# Reading the interface of a minibinder for a DUF302 protein

The target is a bacterial DUF302 domain-containing protein.

Target sequence: MLLIIVRTDHTTDKLVSVIESKGMKVFARVDHQKNAQSADLSLRPTQVVMFGNPKAGTPLMNCEQTVAIDLPQKILISEDADKKVWLSYNNPDYLKTRHNIKGCDTEIANISKALNAISTAATAK

Starting binder sequence: MLRYPGFSEDYDLITPEMARRYLPADAKLLSVDPKENSAIFEHNGQRYRISISKDGYIISIRLLDD

The two are predicted to dock like this:
Amino acid sequence: MLLIIVRTDHTTDKLVSVIESKGMKVFARVDHQKNAQSADLSLRPTQVVMFGNPKAGTPLMNCEQTVAIDLPQKILISEDADKKVWLSYNNPDYLKTRHNIKGCDTEIANISKALNAISTAATAK
Amino acid sequence: MLRYPGFSEDYDLITPEMARRYLPADAKLLSVDPKENSAIFEHNGQRYRISISKDGYIISIRLLDD
Repeated sequence: MLLIIVRTDHTTDKLVSVIESKGMKVFARVDHQKNAQSADLSLRPTQVVMFGNPKAGTPLMNCEQTVAIDLPQKILISEDADKKVWLSYNNPDYLKTRHNIKGCDTEIANISKALNAISTAATAK
Repeated sequence: MLRYPGFSEDYDLITPEMARRYLPADAKLLSVDPKENSAIFEHNGQRYRISISKDGYIISIRLLDD
């Protein structure tokens, strides 16, 4: 049994719960601060959650296979120098530009809406 | 160079229409801040700031503690 303790960022645990409640799979959690500490380095709280489902990603990769390098979706939870917690993610509209995707506007819009809904729910009190 | 060719105003939160693309469907847009490329919205009684990086690549959201 692996126990990952996120003592300073309740938001990450809530994010995972929100993602799973929507029927999506969490593939990985990367705790960059913990990794830095293991190397005797300092970093403010910085965590990445990788998640998705094939129903969203597969149609996009059929539009343009190179988009796979930017999948699955990732959400960053971080604390800035002013102690404010931010949730950040890659803009799906940028994926269309980066990969020169022709079409798939509905799929990109749905991903954008899902990311924002997940992010708003995860940051709520 | 750290930016891709073709960066455009489509990523800007300058207008309500542009900002709406990045908000929950049932959120109430309260204001846009073109100078910061950000907006404030309300959802379920709570206020948030959403911003897009200048190059358009990163969307960030923070709960506003009022």

All structures and binding effects described here are computed, and none is measured.

## 1. Asp10Phe

Is Asp10Phe, in a binder loop, likely to harm binding? No, it is predicted to help. Asp10 has no steady contact with the target, whereas Phe10 rests against the target's Asp93, although the binder's Tyr11 loses its hydrogen bond to the target's Thr97. The gain may come from the added contact, or from removing a negative charge near another. This variant replaces the starting design as the reference, the best design so far.

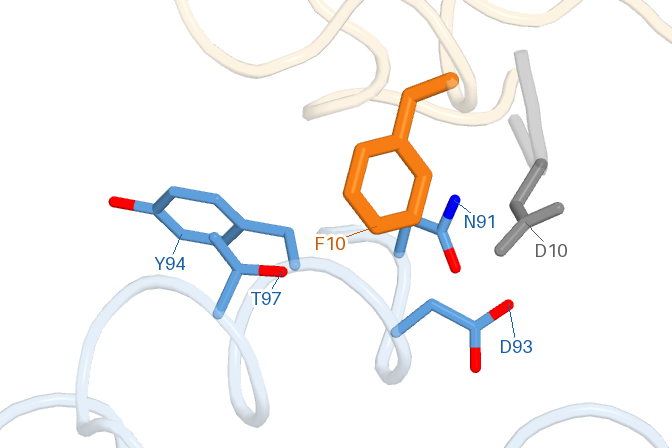
Asp10Phe near the target's Asp93, Tyr94 and Thr97, with the old side chain gray, the new one orange and target residues blue. Each close-up shows one of several predicted models, with close polar atoms joined by dashes; the description keeps to bonds found in a majority of the models.

## 2. Tyr48Ala

Which way does affinity move with Tyr48Ala? Sharply downward, by prediction. Tyr48, on the binder's third strand, lies against Thr120 in a target helix. With alanine, no reliable bound arrangement emerges, which suggests that a methyl group cannot replace the ring's broad surface.

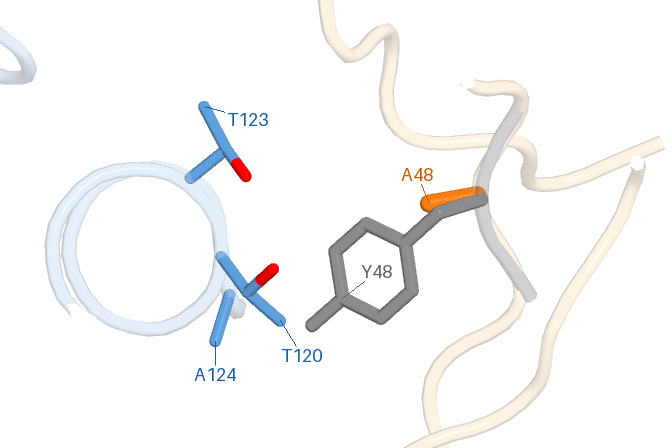
Tyr48Ala beside the target's Thr120, Thr123 and Ala124.

## 3. Ser60Leu and Ile61Tyr

Should Ser60Leu with Ile61Tyr be avoided? Yes, predicted binding drops steeply. Both sit on the binder's fourth strand, which pairs with a target strand. Ser60 touches the target's Trp86 and hydrogen-bonds to its Ser88, while Ile61 bonds backbone to backbone with the target's Leu87 and touches its Asn116. The variant has no convincing docked position. Larger side chains may crowd the pairing, but either mutation could be responsible.

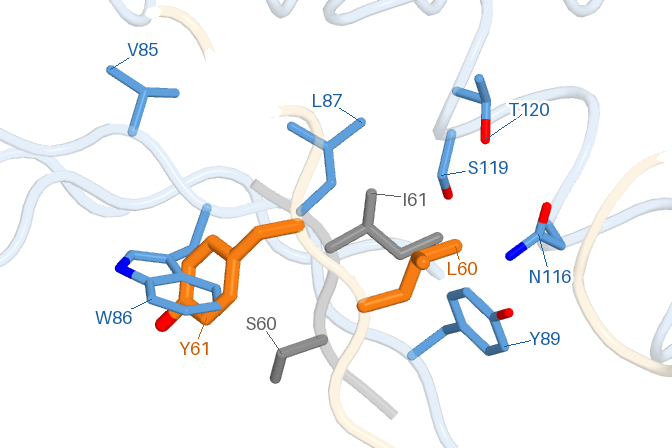
Ser60Leu and Ile61Tyr with the target's Trp86, Leu87 and Asn116.

## 4. Pro24Leu

Does Pro24Leu enhance binding? No, it greatly reduces it in the model. Pro24, in the loop after the binder's helix, nestles against the target's Asn116 and Thr120. With leucine, the binder cannot be placed with any certainty. Its longer side chain may not fit so close to the target helix.

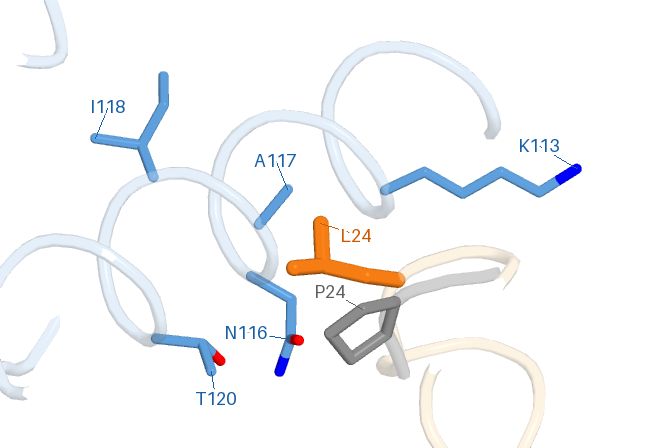
Pro24Leu next to the target's Asn116, Ala117 and Thr120.

## 5. Ser60Val and Arg62Lys

How does binding shift, if at all, with Ser60Val and Arg62Lys? It is predicted to shift far downward, leaving no dependable complex. Valine lacks the hydroxyl that Ser60 offers the target's Ser88. Lysine keeps the charge of Arg62 but lacks its flat tip, which may matter where this fourth-strand residue meets the target's Lys84 and Trp86. Both variants that replace Ser60 fare badly, though neither isolates it.

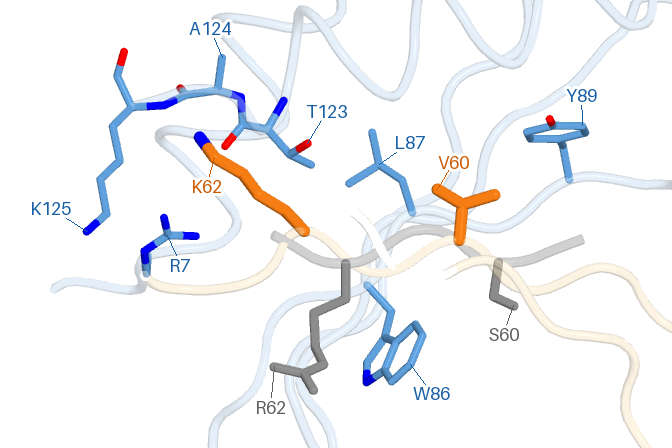
Ser60Val and Arg62Lys with target residues including Trp86 and Leu87.

## 6. Ile61Lys and Leu63Tyr

Are Ile61Lys and Leu63Tyr together likely to harm binding? Yes, the prediction is weaker binding. On the fourth strand, Lys61 keeps the backbone bond to the target's Leu87 and adds hydrogen bonds to its Asn116, Ser119 and Thr120. Tyr63 touches the target's Lys125, as leucine did. Elsewhere contacts come and go, with the binder's Phe10 leaving the target's Asp93. The new bonds may not repay the cost of partly burying a charge, but that effect cannot be separated from the tyrosine's.

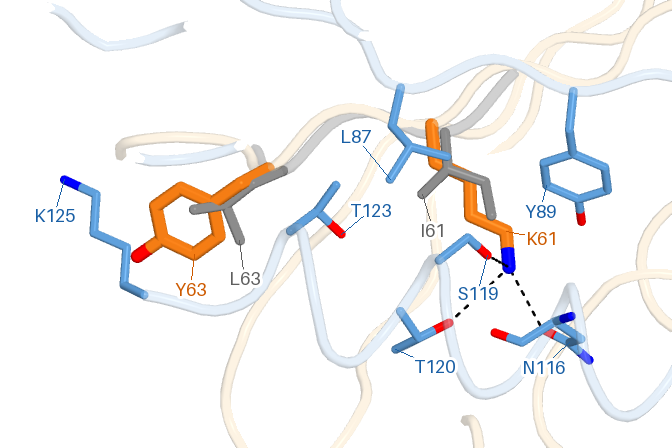
Ile61Lys and Leu63Tyr facing the target's Asn116, Ser119, Thr120 and Lys125.

## 7. Tyr57Phe

In which direction does Tyr57Phe move affinity? Neither; the computed value stays about the same. Both residues, in the loop before the fourth strand, bond through the backbone to the target's Asn91 and lean on its Tyr94. The hydroxyl appears dispensable, and the reference keeps tyrosine.

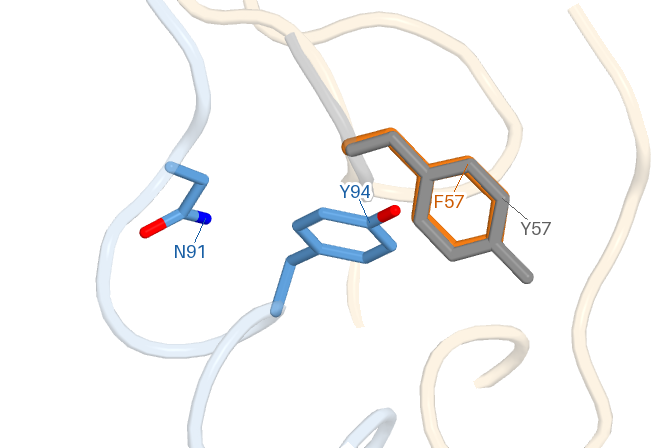
Tyr57Phe with the target's Asn91 and Tyr94.

## 8. Ile52Val, Ile59Leu and Ile61Leu

Should the combination of Ile52Val, Ile59Leu and Ile61Leu be avoided? Yes, modelled binding falls drastically, and no trustworthy complex forms. Ile52, on the third strand, has no steady target contact. Ile59 and Ile61 make backbone bonds to the target's Tyr89 and Leu87, and Ile59 also presses on its Tyr89 and Asn91. Isoleucine branches at the beta carbon, which favors strands, so leucine may unsettle the pairing. A change in the binder's own packing at position 52 could also contribute.

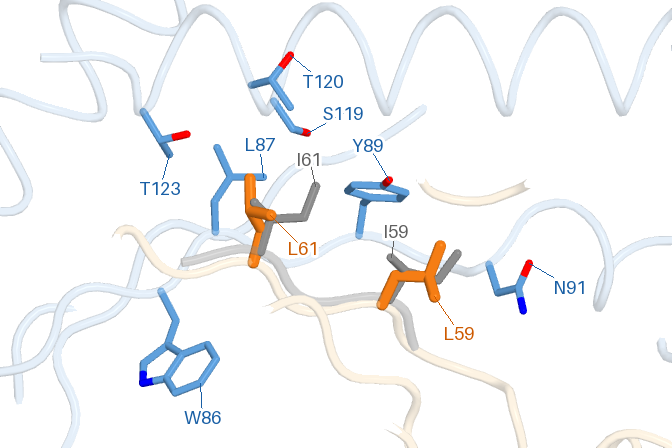
Ile59Leu and Ile61Leu along the target's Leu87, Tyr89 and Asn91.

## 9. Arg62Leu

Does Arg62Leu enhance binding? No, it is expected to reduce it. Leucine still touches the target's Lys84 and Trp86, and it removes a positive charge from beside that lysine, which might seem helpful. However, amid other small rearrangements, the binder's Pro24 and His43 lose contact with the target's Thr120. Arginine's long, flat-ended side chain may suit the tryptophan well enough to outweigh the repulsion.

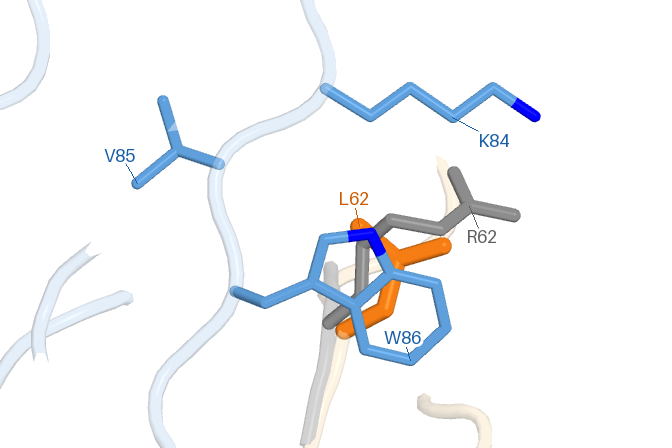
Arg62Leu against the target's Lys84, Val85 and Trp86.

## 10. Phe10Asn and Phe41Leu

What shift in binding, if any, follows Phe10Asn with Phe41Leu? A large predicted fall, with no well-defined binding position. Asparagine removes the ring that meets the target's Asp93. Phe41, on the second strand, only grazes the target's Thr120, so any role it has may lie in supporting the binder's fold. These slim contacts do not explain so large a loss.

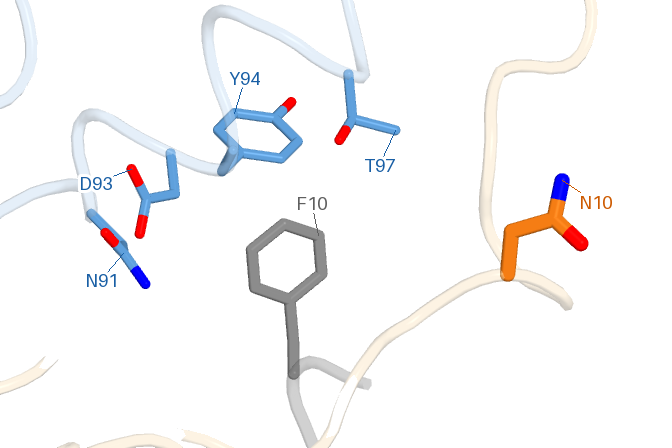
Phe10Asn near the target's Asn91, Asp93 and Tyr94.

## 11. Tyr48His

Is Tyr48His likely to be harmful? Yes, computed binding weakens. Histidine keeps the contact with the target's Thr120 and even adds a hydrogen bond to its Thr123. It costs less than alanine did, consistent with a site that values a large ring more than an extra polar bond.

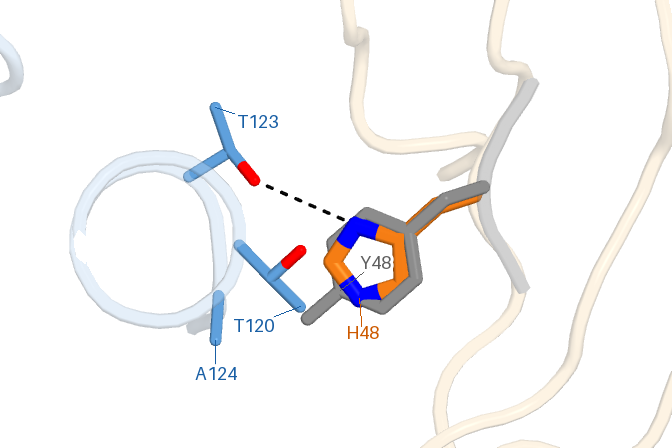
Tyr48His with the target's Thr120, Thr123 and Ala124.

## 12. Phe7Leu, Tyr22Phe and Leu63Asn

Where does affinity go with Phe7Leu, Tyr22Phe and Leu63Asn? It is predicted to stay roughly level. In a binder loop, Leu7 meets the target's Tyr94 and Thr97, where phenylalanine only brushed the latter. In the binder's helix, Phe22 gives up tyrosine's hydrogen bond to the target's Asp93. Asn63 trades contact with the target's Lys125 for a hydrogen bond to the backbone of its Thr123. Gains and losses may cancel, and none of these mutations is adopted here.

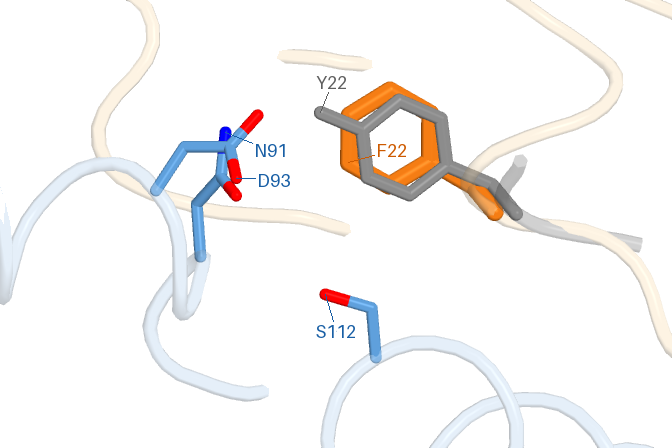
Tyr22Phe beside the target's Asn91, Asp93 and Ser112.

## 13. Pro24Val and Ile61Val

Should Pro24Val with Ile61Val be avoided? No, the pair boosts predicted binding and becomes the reference. Val24 touches the target's Ala117 and makes a backbone hydrogen bond to its Asn116. Unlike proline, valine has a backbone NH to donate, and it is shorter than the leucine tried earlier. Val61 keeps its bond to the target's Leu87 and now touches its Ser119 instead of its Asn116.

The binder's Arg20 and Leu23 also gain backbone bonds to the target's Lys113, while Phe10 loses its contact and Tyr22 its backbone bond. Compact side chains may let the binder settle better against the helix, though neither mutation can claim the credit alone.

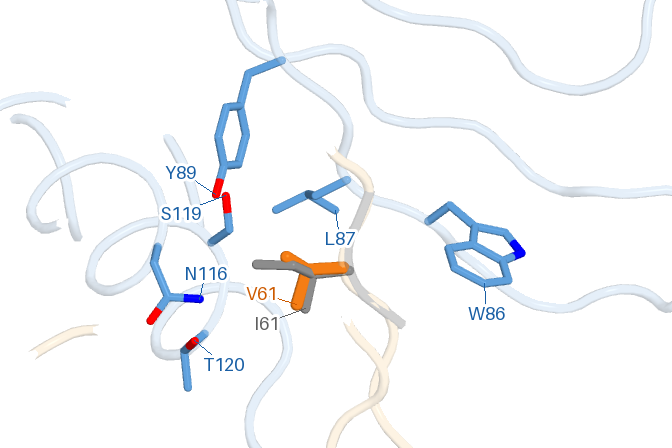
Ile61Val among the target's Leu87, Asn116 and Ser119.

## 14. Ile50Leu, Ile58Thr and Leu63Asn

Does combining Ile50Leu, Ile58Thr and Leu63Asn enhance binding? Yes, according to the prediction, and all three enter the reference. On the third strand, Leu50 loses isoleucine's faint contact with the target's Asn116. On the fourth, Thr58 still only skims the target's Ser88 and Tyr89. Asn63 leaves the target's Lys125 and again hydrogen-bonds to the backbone of its Thr123. That bond is a plausible contributor, but it also appeared in the neutral variant 12, so the cause remains open.

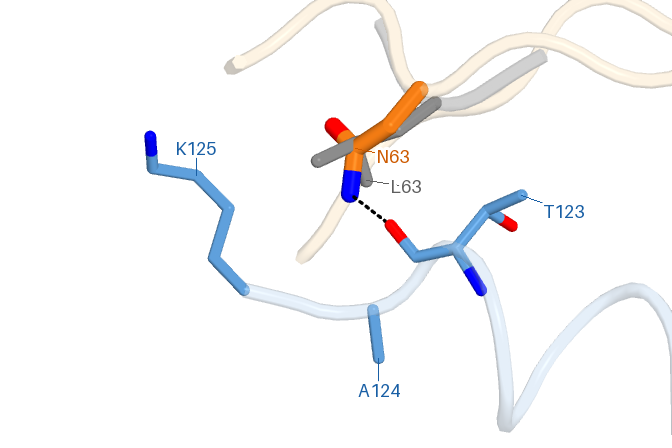
Leu63Asn with the target's Thr123, Ala124 and Lys125.

## 15. Tyr48Leu and Ser51Leu

How does binding respond to Tyr48Leu with Ser51Leu, both on the third strand? It shifts downward in the model. Tyr48 now spans the target's Thr120, Thr123 and Ala124, whereas leucine reaches only the first. Leu51 makes fuller contact with the target's Trp86 than serine did. Given the single mutations at position 48, losing the ring is the likelier cause.

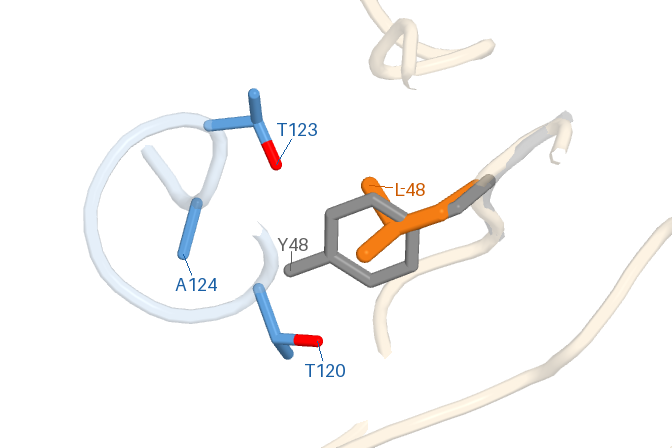
Tyr48Leu facing the target's Thr120, Thr123 and Ala124.

## 16. Leu23Ile

Is Leu23Ile likely to harm binding? No, it is predicted to be about neutral. The backbone hydrogen bond of this loop residue moves from the target's Asn116 to its Lys113. A contact made through the main chain plausibly tolerates either side chain, and the reference retains leucine.

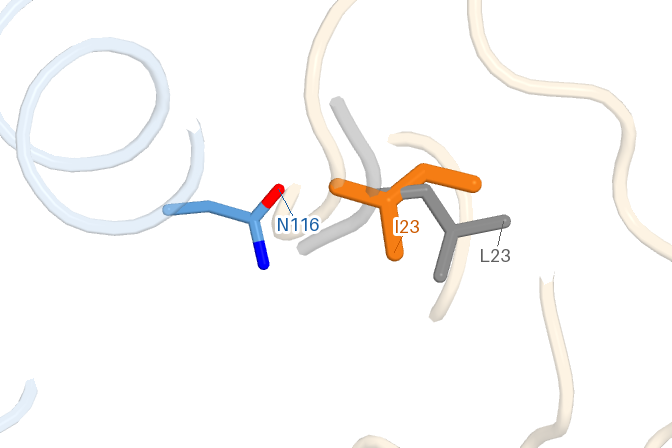
Leu23Ile near the target's Asn116.

## 17. Arg21Gln, Tyr48Val and Ser51Asn

Which way do Arg21Gln, Tyr48Val and Ser51Asn take affinity? Downward, as computed. Arg21, in the binder's helix, forms a salt bridge with the target's Asp93 and a backbone bond to its Asn116, and uncharged glutamine keeps neither. Val48 scarcely reaches the target's Thr120 and Thr123, while Asn51 gains contact with its Trp86. Losing either the charge pair or the ring could account for the decline.

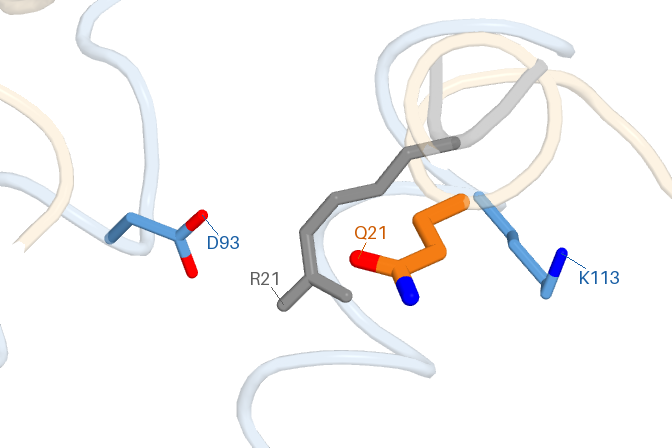
Arg21Gln with the target's Asp93 and Lys113.

## What this target wants from a binder

Variant 14 is the best design overall, carrying Asp10Phe, Pro24Val, Ile50Leu, Ile58Thr, Ile61Val and Leu63Asn. It is predicted to bind far better than the starting design, with a confidently modelled interface.

Final binder sequence: MLRYPGFSEFYDLITPEMARRYLVADAKLLSVDPKENSAIFEHNGQRYRLSISKDGYTISVRNLDD

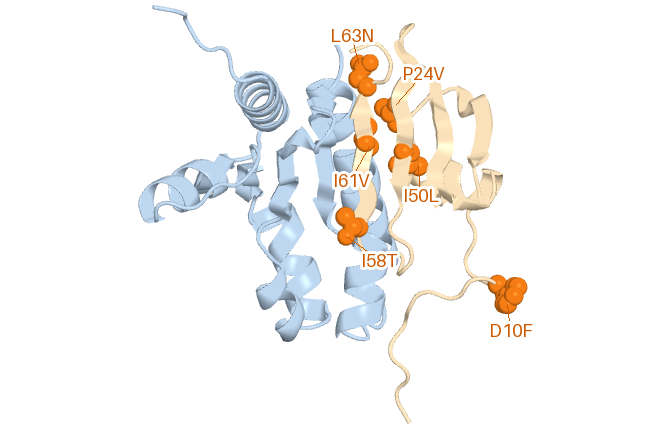
The final complex, with the target pale blue, the binder pale orange and the side chains that differ from the start as orange spheres.

The predictions favor a binder strand that pairs with the target's Leu87 and Tyr89, with beta-branched residues at binder positions 59 and 61. Alongside them, they favor keeping the small, polar Ser60 for the target's Ser88, and Arg62 against its Trp86. The preferences at 59 to 61 rest on combined mutations.

Against the target helix, the clearest preference is for the large ring of the binder's Tyr48 over the target's Thr120, Thr123 and Ala124. Compact Val24 and hydrogen-bonding Asn63 also belong to improved variants. Around the target's Asp93 and Tyr94, the models favor the binder's positive Arg21, either aromatic ring tried at 57, and phenylalanine over aspartate at 10, although that ring's contact does not persist.

The predictions argue against shrinking binder position 48, placing leucine at 24 or 62, and, less certainly, adding bulk or charge at 60 and 61. Extra hydrogen bonds or relief of a charge clash do not by themselves ensure better predicted binding; here the fit of the side chain seems to matter more.